The target is a DUF721 domain-containing protein.

Target sequence: MQKKNSQPISKAMSDFFSANSELKMKLAEYRAVNGWNEVLGEGVSKYTRNVYFRRNILYVQLSSAVLRAELLMNKKGLIDKINEYAESPVVKDIVLR

Starting antibody Fv, numbered sequentially along each chain: VH: QVQLQESGPGLVKPSETLSLTCTVSGFSASKYVVHWVRQAPGKGLEWLGVILNPEETYYNTPFTSRLTISVDTSKNQFSLKLSSVTAADTAVYYCARSDLAILVHWGQGTLVTVSS VL: EIVLTQSPDFQSVTPKEKVTITCRASQSIDTFLHWYQQKPDQSPKLLIKHASTLMSGIPSRFSGSGSGTDFTLTINSLEAEDAATYYCQQTVSDPFTFGQGTKLEIK

In silico complex, binder last:
Amino acid sequence: MQKKNSQPISKAMSDFFSANSELKMKLAEYRAVNGWNEVLGEGVSKYTRNVYFRRNILYVQLSSAVLRAELLMNKKGLIDKINEYAESPVVKDIVLR
Amino acid sequence: QVQLQESGPGLVKPSETLSLTCTVSGFSASKYVVHWVRQAPGKGLEWLGVILNPEETYYNTPFTSRLTISVDTSKNQFSLKLSSVTAADTAVYYCARSDLAILVHWGQGTLVTVSS
Amino acid sequence: EIVLTQSPDFQSVTPKEKVTITCRASQSIDTFLHWYQQKPDQSPKLLIKHASTLMSGIPSRFSGSGSGTDFTLTINSLEAEDAATYYCQQTVSDPFTFGQGTKLEIK
């Protein structure tokens, strides 16, 4: 019985599920960032300077104060659309700057 | 069905304050941005300003000292006040809702004449 | 402030002809230019957004092109109902200025 070539079956399964869960989360984060430009249309993407994701918050820099105000008034709808595209409720809030 | 309707006095005396109301229906005033635009008889469109929220307004440069735009979300109404009016302020006044920063939905307009 | 200059100010046109209206911006506005039609005693009506995107319900004889500083509205076969004043507007920065307008009349 060689210890360096074996792991408990429960540990190997735990590592597999942790890796798959982390992979799903990273994919959801990636899709959330891409979702901003992919699902909101040209009218929004043309005003978008930068999009990034951190700790379940999507940060977006916009070049139009009018667009920012309009989108802020429907923030819940934006979150729902992005999470639908990401196929996971990964976005908890959106910060528009 | 999105609708905007301007209302106010048709006649205002010089040096007084022009006051207009834009009553909106088919949407909540708390959820959308409304702009004001005017047009002097026989002239072009002139953008006056926009209200983004009760604390954030932007006015066209010639009007910064005379113009106040406000919103009363409980009444679904936007308001415009223009002080110290002259004959040059005679115009049709429009309110318009923007969709993604573009003026898509317009009111019918209301003519305000500044005359002694 | 971004100034928009339209050309011509006025044009009298025969039905079925092609009409071209230009709008020139004093600085680059990318494609943030929109075209409106205003008939007598009516509110302005949005025809084209973002230089070239035709609004739903607008006849296909209308088209727009351009980016940067030079923009064009084209009516390929003028109809009598197209007699109106046309305005361009930019939405890059406040104030969201309009062009001075182009009036089209039908002969």
């Amino acid at each position: 019985m060689q210890k360096k070539n074996s792991q408990p079956i429960s540990k190997a399964m735990s590592d597999f599920f942790s890796a798959n869960s982390e992979l799903k989360m990273k994919l959801a984060e990636y899709r959330a960032v891409n979702g901003w430009n992919e699902v909101l249309g040209e009218g929004v993407s043309k005003y978008t300077r930068n999009v990034y994701f951190r700790r379940n918050i999507l940060y977006v820099q916009l070049s139009s104060a009018v667009l920012r105000a309009e989108l802020l008034m429907n923030k819940k709808g934006l979150i729902d659309k992005i999470n639908e595209y990401a196929e996971s409720p990964v976005v908890k809030d959106i910060v528009l700057r | 069905q999105v609708q905007l309707q301007e209302s106010g006095p048709g006649l205002v005396k010089p040096s007084e304050t022009l006051s207009l109301t834009c009553t909106v229906s088919g949407f909540s005033a708390s959820k959308y941005v409304v702009h004001w635009v005017r047009q002097a008889p026989g002239k072009g469109l002139e953008w006056l300003g926009v209200i983004l929220n009760p604390e954030e307004t932007y006015y066209n440069t010639p009007f910064t000292s005379r113009l106040t735009i406000s919103v009363d979300t409980s009444k679904n109404q936007f308001s415009l006040k223009l002080s110290s009016v002259t004959a040059a302020d005679t115009a049709v006044y429009y309110c318009a809702r923007s969709d993604l920063a573009i003026l898509v939905h317009w009111g019918q307009g209301t003519l305000v004449t500044v005359s002694s | 402030e971004i100034v928009l200059t339209q050309s011509p100010d006025f044009q009298s046109v025969t039905p079925k002809e092609k009409v071209t209206i230009t709008c020139r911006a004093s600085q680059s506005i990318d494609t943030f230019l929109h075209w409106y039609q205003q008939k007598p005693d009516q509110s302005p009506k949005l025809l084209i957004k973002h230089a070239s995107t035709l609004m739903s319900g607008i006849p296909s004889r209308f088209s727009g092109s351009g980016s940067g500083t030079d923009f064009t509205l084209t009516i390929n076969s003028l109809e009598a109902e197209d007699a109106a004043t046309y305005y361009c507007q930019q939405t890059v920065s406040d104030p969201f200025t309009f062009g001075q307008g182009t009036k089209l009349e039908i002969k």

All structures and binding outcomes here are computed predictions, and none comes from an experiment.

## Variant 1

Light-chain F96Y is predicted to bind more tightly than the starting design and becomes the incumbent. This CDR-L3 residue rests against target V66 as either phenylalanine or tyrosine, so an aromatic ring still covers the hydrophobic valine. The added hydroxyl has no evident partner on the target, and the contacts do not explain the gain.

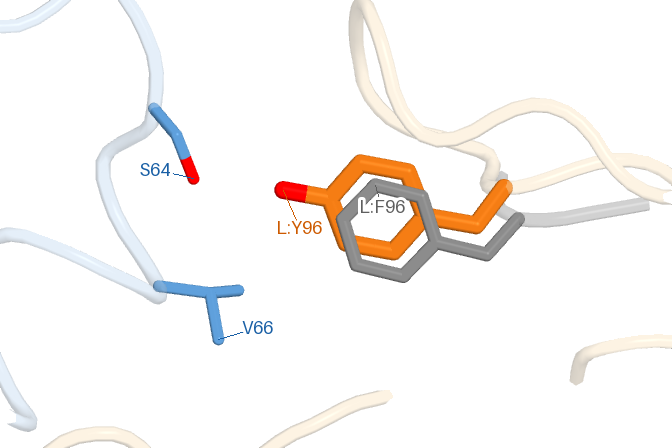
Light-chain F96Y near target S64 and V66, with the old side chain in gray, the new one in orange and target residues in blue. Each close-up shows one of several predicted models, with close polar atoms joined by dashes; only those that persist from model to model count as bonds in the text.

## Variant 2

Heavy-chain A101H with light-chain Y96M is expected to reduce affinity sharply, and neither is kept. In the incumbent, heavy-chain A101 in CDR-H3 sits against target Y47 and V66 and hydrogen-bonds through its backbone to E70, while light-chain Y96 also covers V66. The variant cannot be placed reliably on the target. Histidine may crowd the site, or the tyrosine ring may be missed.

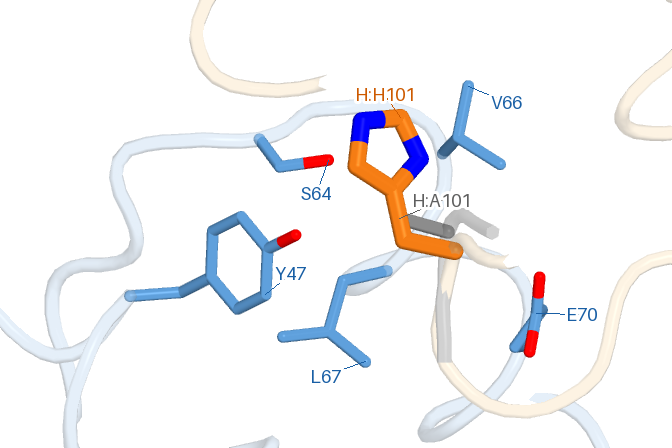
Heavy-chain A101H with target Y47, S64, V66, L67 and E70.

## Variant 3

Heavy-chain V50Q with light-chain T91L is predicted to be very harmful, so the incumbent stays. Heavy-chain V50 in CDR-H2 only grazes target V66, whereas light-chain T91 in CDR-L3 hydrogen-bonds to target Y47. Leucine has no hydroxyl to offer, and glutamine brings a polar group toward a hydrophobic residue. Either could matter, but the modelled complex is too uncertain to show new contacts.

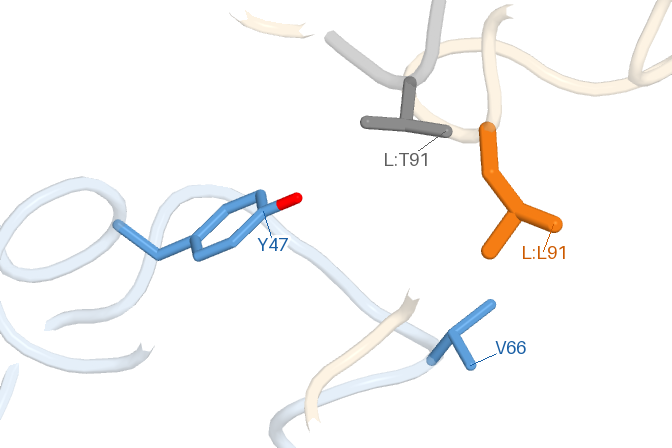
Light-chain T91L beside target Y47 and V66.

## Variant 4

With heavy-chain Y58H and light-chain F32H, the modelled interface improves, and both carry forward. Heavy-chain position 58 in CDR-H2 stays at the fringe of target A65. In CDR-L1, light-chain H32 keeps the phenylalanine's packing against target K46 and Y47 and adds hydrogen bonds to the K46 backbone and to Y47. Light-chain H50 also comes to rest on target Y47. A ring that both packs and hydrogen-bonds plausibly suits this spot, although the two mutations are not tested apart.

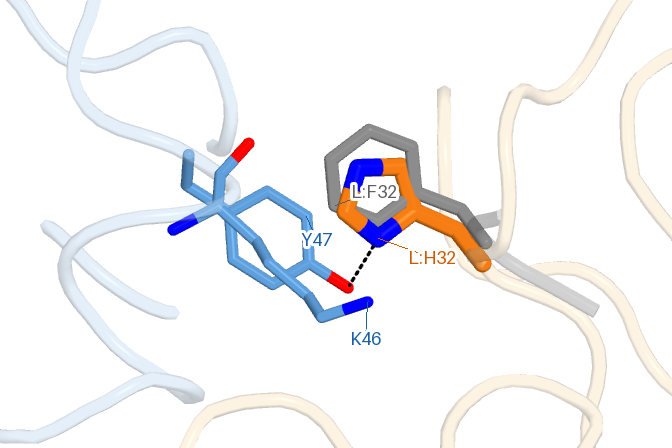
Light-chain F32H beside target K46 and Y47.

## Variant 5

Heavy-chain K31N with light-chain H32A is predicted to diminish binding and is dropped. Heavy-chain K31 in CDR-H1 hydrogen-bonds to the backbone of target M73 and, through its own backbone, to target N74; asparagine merely brushes M73. Light-chain A32 still touches target Y47 but gives up the histidine's hydrogen bonds and its packing on K46. Both sites lose contact, so either may contribute.

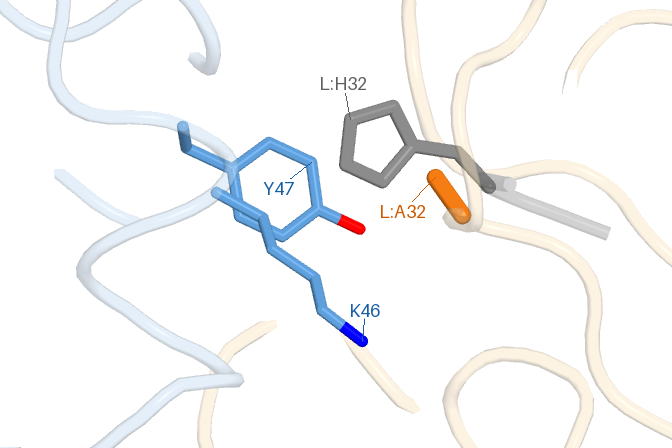
Light-chain H32A with target K46 and Y47.

## Variant 6

Heavy-chain L100H/A101V is expected to enhance affinity, and this variant takes over as the incumbent. Both CDR-H3 positions keep their backbone hydrogen bonds to target E70. H100 lies against target G43 and L67, where leucine meets V44 and L67. V101 extends the alanine's contact with target V66 to Y47 and L67, which suggests a fuller fit to this hydrophobic patch, though neither mutation is isolated. Meanwhile, heavy-chain D99 comes close to the like-charged target E70, and light-chain H50 leaves target Y47.

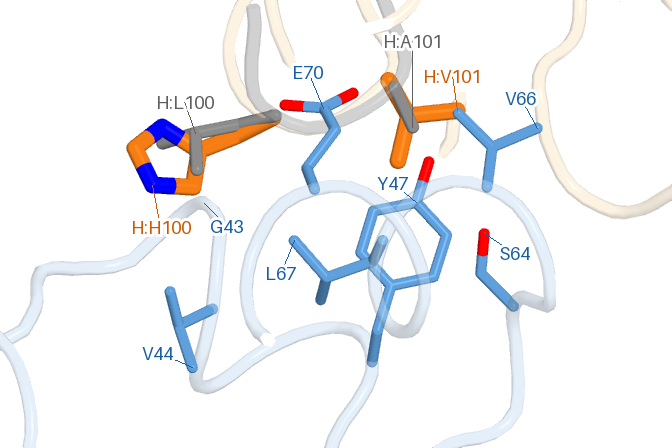
Heavy-chain L100H/A101V among target G43, V44, Y47, V66, L67 and E70.

## Variant 7

The variant with heavy-chain V101N and light-chain T31F is predicted to bind more weakly and is set aside. Heavy-chain N101 gains hydrogen bonds to target Y47 and S64 but loses the valine's contact with L67. In CDR-L1, light-chain F31 trades a hydrogen bond to target K46 for packing. Heavy-chain H35 also loses target V66, and light-chain H50 shifts from target K46 to G43. The new hydrogen bonds may not repay the cost of burying an amide, or the threonine's bond may be the greater loss.

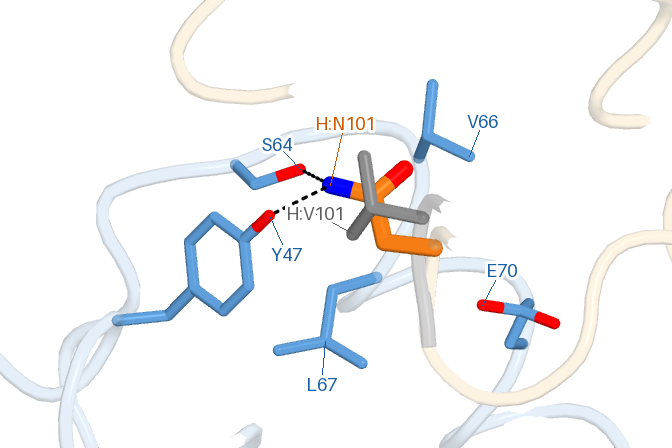
Heavy-chain V101N with target Y47, S64, V66, L67 and E70.

## Variant 8

Heavy-chain S98R is predicted to diminish binding greatly, leaving the incumbent in place. The CDR-H3 serine hydrogen-bonds to target E70, and with arginine no trustworthy binding geometry emerges. A positive charge beside a glutamate looks attractive, but the site probably has room only for a short side chain.

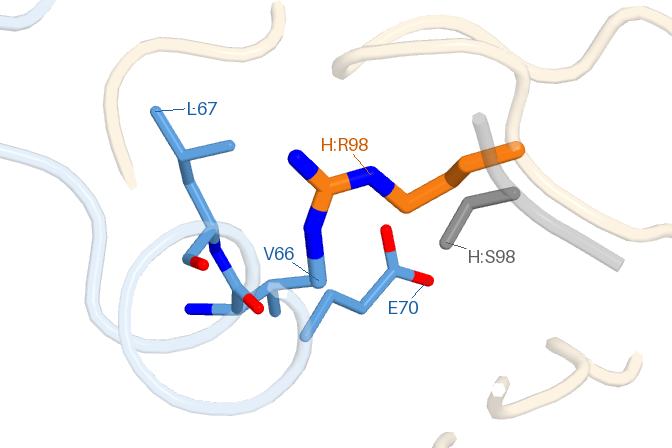
Heavy-chain S98R near target V66, L67 and E70.

## Variant 9

With heavy-chain D99P and light-chain T53D, the modelled interface deteriorates badly, and both are discarded. Proline removes the negative charge near target E70 but may distort CDR-H3, whose backbone binds that glutamate. In CDR-L2, a threonine that hardly reaches target E42 becomes an aspartate close enough to repel it. Heavy-chain V33 also loses contact with target A69.

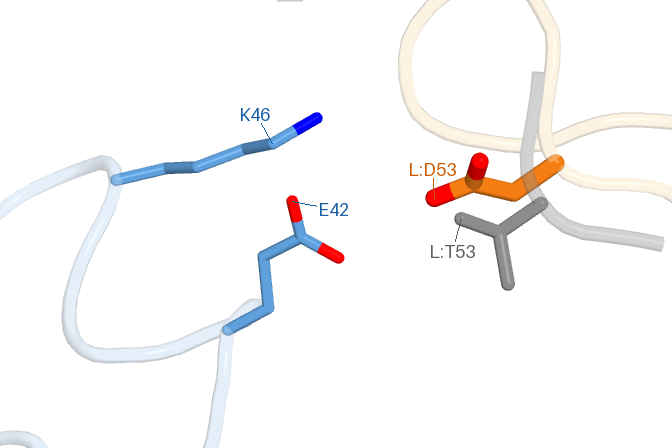
Light-chain T53D near target E42 and K46.

## Variant 10

Heavy-chain L52W with light-chain H32Q is expected to reduce affinity substantially and is not retained. In CDR-H2, tryptophan covers the same target A65, V66 and A69 as leucine, but heavy-chain H35 loses V66, perhaps because the bulky ring changes the fit. Light-chain Q32 still lies against target K46 and Y47, without the histidine's hydrogen bonds. The cost cannot be assigned to one site.

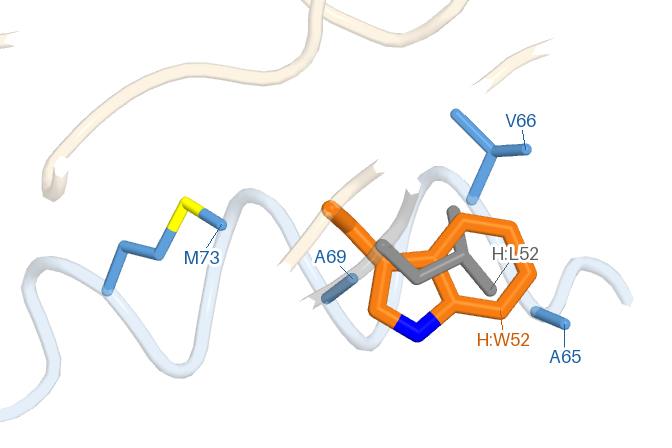
Heavy-chain L52W with target A65, V66, A69 and M73.

## Variant 11

Heavy-chain V101A with light-chain H32F is predicted to be harmless but no better, so the incumbent stands. Alanine gives up target L67 while keeping Y47, V66 and the backbone bond to E70. Phenylalanine packs against target K46 and Y47 without hydrogen bonds, and light-chain T91 loses its backbone bond to Y47. Unless the two reversions offset each other, these lost contacts matter less than they appear to. Heavy-chain Y58H and L100H, both still present, may therefore have a part in the earlier gains.

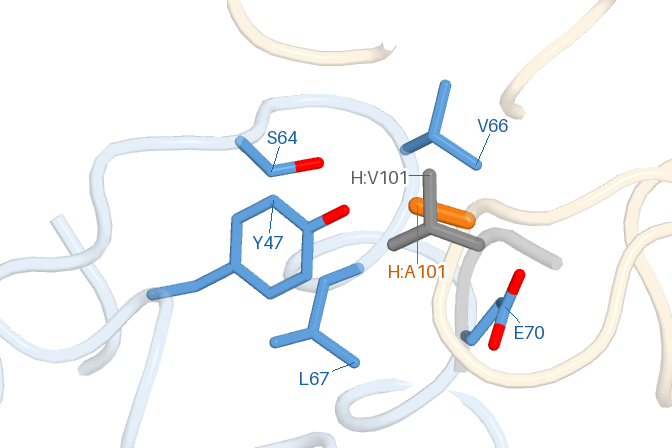
Heavy-chain V101A with target Y47, S64, V66, L67 and E70.

## Variant 12

Combining heavy-chain D99Y and light-chain H32W gives a variant predicted to bind far more weakly, and it is dropped. Tyrosine removes the like-charge pairing with target E70 but scarcely contacts it. Tryptophan keeps the packing on target K46 and Y47 and loses the histidine's hydrogen bonds. Since variant 11 tolerates losing those bonds, added bulk or the missing acid is a likelier cause.

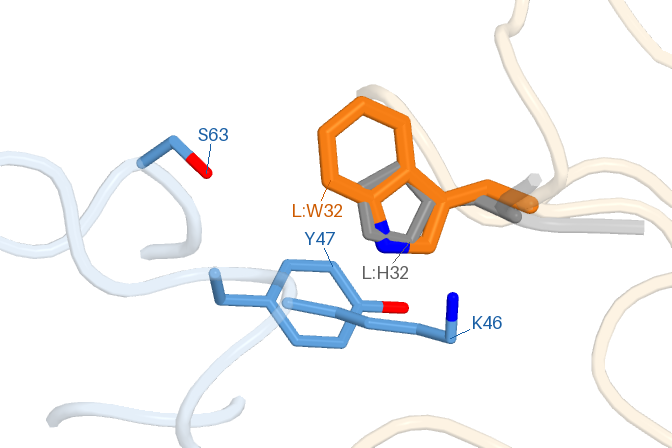
Light-chain H32W near target K46, Y47 and S63.

## Variant 13

Heavy-chain K31N/Y32H leaves predicted binding about the same and is not adopted. Both CDR-H1 positions only skim target M73, before and after. In this incumbent, heavy-chain K31 already lacks its earlier hydrogen bonds, so there seems little to lose.

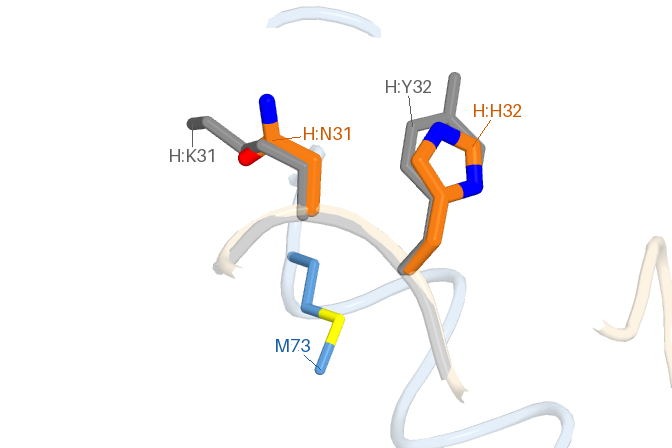
Heavy-chain K31N/Y32H beside target M73.

## Variant 14

Light-chain H32W/V92I is predicted to be harmful, and the incumbent remains. W32 packs against target K46 and Y47 and here keeps a hydrogen bond to Y47, though not to the K46 backbone. In CDR-L3, I92 loses the valine's faint contact with target S63. Tryptophan may be too large for position 32, but again it is not tested alone.

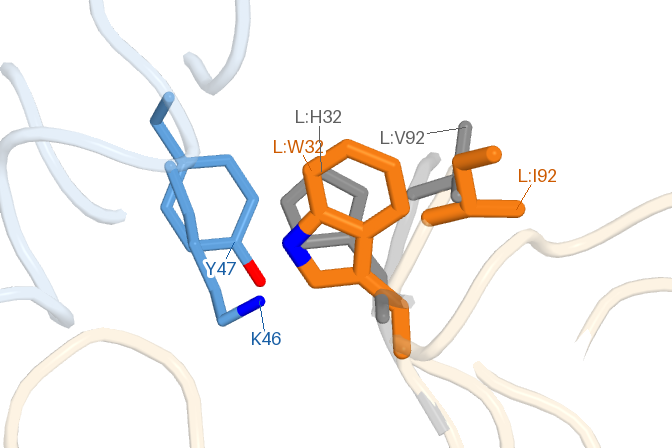
Light-chain H32W/V92I with target K46 and Y47.

## Variant 15

Heavy-chain S30V/L52I makes the modelled interface deteriorate markedly and is rejected. Position 30 in CDR-H1 remains marginal to target M73. I52 keeps target V66 and A69 but loses A65, suggesting that branching nearer the backbone fits this helix less well. Heavy-chain V50 gains contact with target V66, while heavy-chain V33 loses target A69 and light-chain H32 loses its hydrogen bond to target Y47.

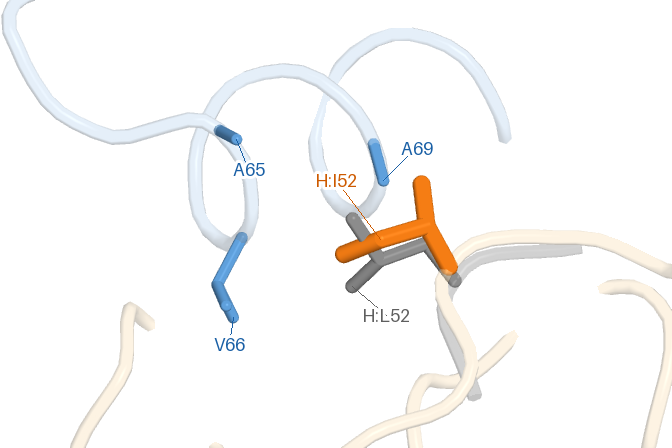
Heavy-chain L52I beside target A65, V66 and A69.

## Variant 16

Heavy-chain V33N is expected to reduce affinity greatly and is not kept. The CDR-H1 valine nestles against target A69, E70 and M73. Asparagine abandons these to touch target V66 and hydrogen-bond to its backbone, and heavy-chain H35 loses its own contact with V66. The new polar bond apparently cannot replace the valine's nonpolar packing.

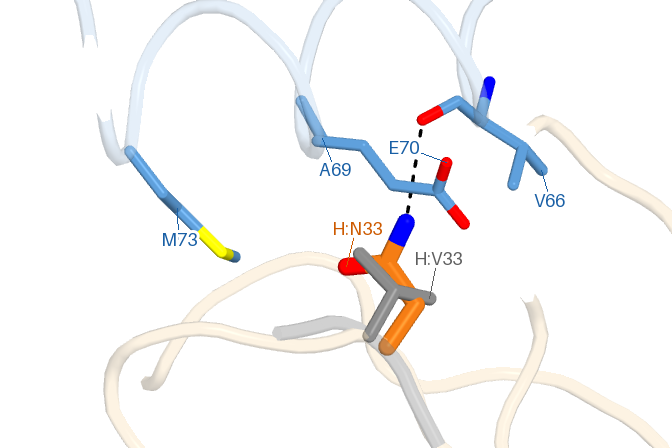
Heavy-chain V33N with target V66, A69, E70 and M73.

## Variant 17

Heavy-chain L52I/D99K is predicted to diminish binding severely, so the incumbent holds. Isoleucine again loses target A65 as heavy-chain V50 picks up target V66. Lysine removes the like charge near target E70 but forms no salt bridge with it. The recurrence casts suspicion on L52I without clearing D99K.

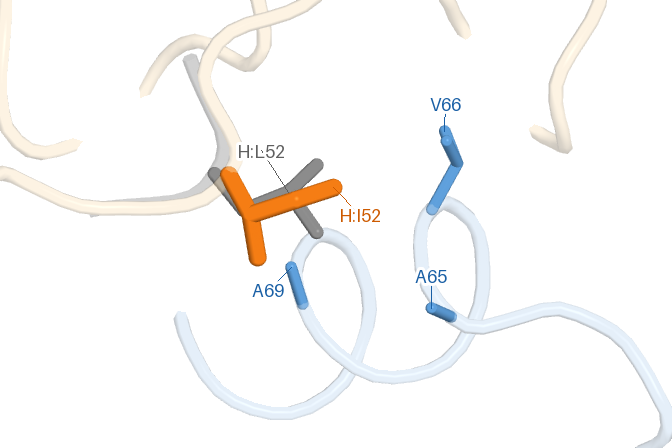
Heavy-chain L52I with target A65, V66 and A69.

## Variant 18

Heavy-chain D99E with light-chain H32L is predicted to boost binding, and both are kept. Heavy-chain E99 remains acidic but only grazes target E70, which may ease repulsion. Light-chain L32 preserves packing on target K46 and Y47 without the histidine's hydrogen bonds. Target K46 also gains a salt bridge to light-chain D30 and loses contact with light-chain H50. Better electrostatics at either site could explain the gain.

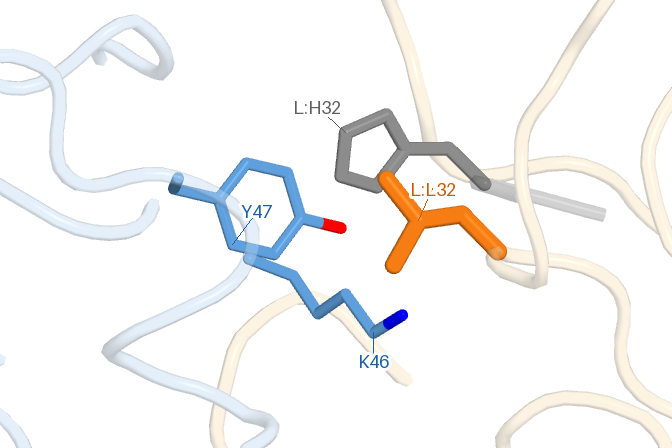
Light-chain H32L beside target K46 and Y47.

## Final design

Variant 18 is the best overall and is predicted to bind far more tightly than the start, with a confidently modelled interface. It carries heavy-chain Y58H/D99E/L100H/A101V and light-chain F32L/F96Y.

Final sequence: VH: QVQLQESGPGLVKPSETLSLTCTVSGFSASKYVVHWVRQAPGKGLEWLGVILNPEETHYNTPFTSRLTISVDTSKNQFSLKLSSVTAADTAVYYCARSEHVILVHWGQGTLVTVSS VL: EIVLTQSPDFQSVTPKEKVTITCRASQSIDTLLHWYQQKPDQSPKLLIKHASTLMSGIPSRFSGSGSGTDFTLTINSLEAEDAATYYCQQTVSDPYTFGQGTKLEIK

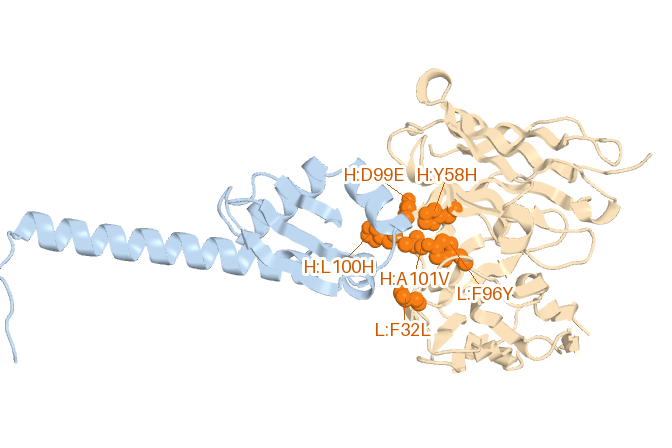
The final complex, with the target in pale blue, the binder in pale orange and side chains that differ from the start as orange spheres.

## What the target wants

The predictions favor a binder that covers two helical stretches of the target, E42 to Y47 and A65 to M73. Target E70 is held by the small heavy-chain S98 and by the backbone of heavy-chain positions 100 and 101. Histidine suits position 100, and a compact nonpolar alanine or valine suits 101. Along the same helix, the preferred packing comes from heavy-chain V33 and L52, with heavy-chain H35 and light-chain Y96 on target V66. Tyrosine in place of phenylalanine at light-chain 96 is the only gain tested in isolation.

Around target K46 and Y47, the models favor a salt bridge from light-chain D30, hydrogen bonds from light-chain T31 and T91, and packing from light-chain position 32. Leucine, histidine and phenylalanine all serve there, whereas alanine, glutamine and tryptophan appear only in pairs predicted to bind more weakly.

The clearest mutations to avoid are heavy-chain S98R and V33N. Paired mutations argue less directly against replacing heavy-chain L52, removing the acid at heavy-chain 99, putting histidine or asparagine at heavy-chain 101, or adding a negative charge near target E42. In these predictions, an extra hydrogen bond does not compensate for disturbed hydrophobic packing.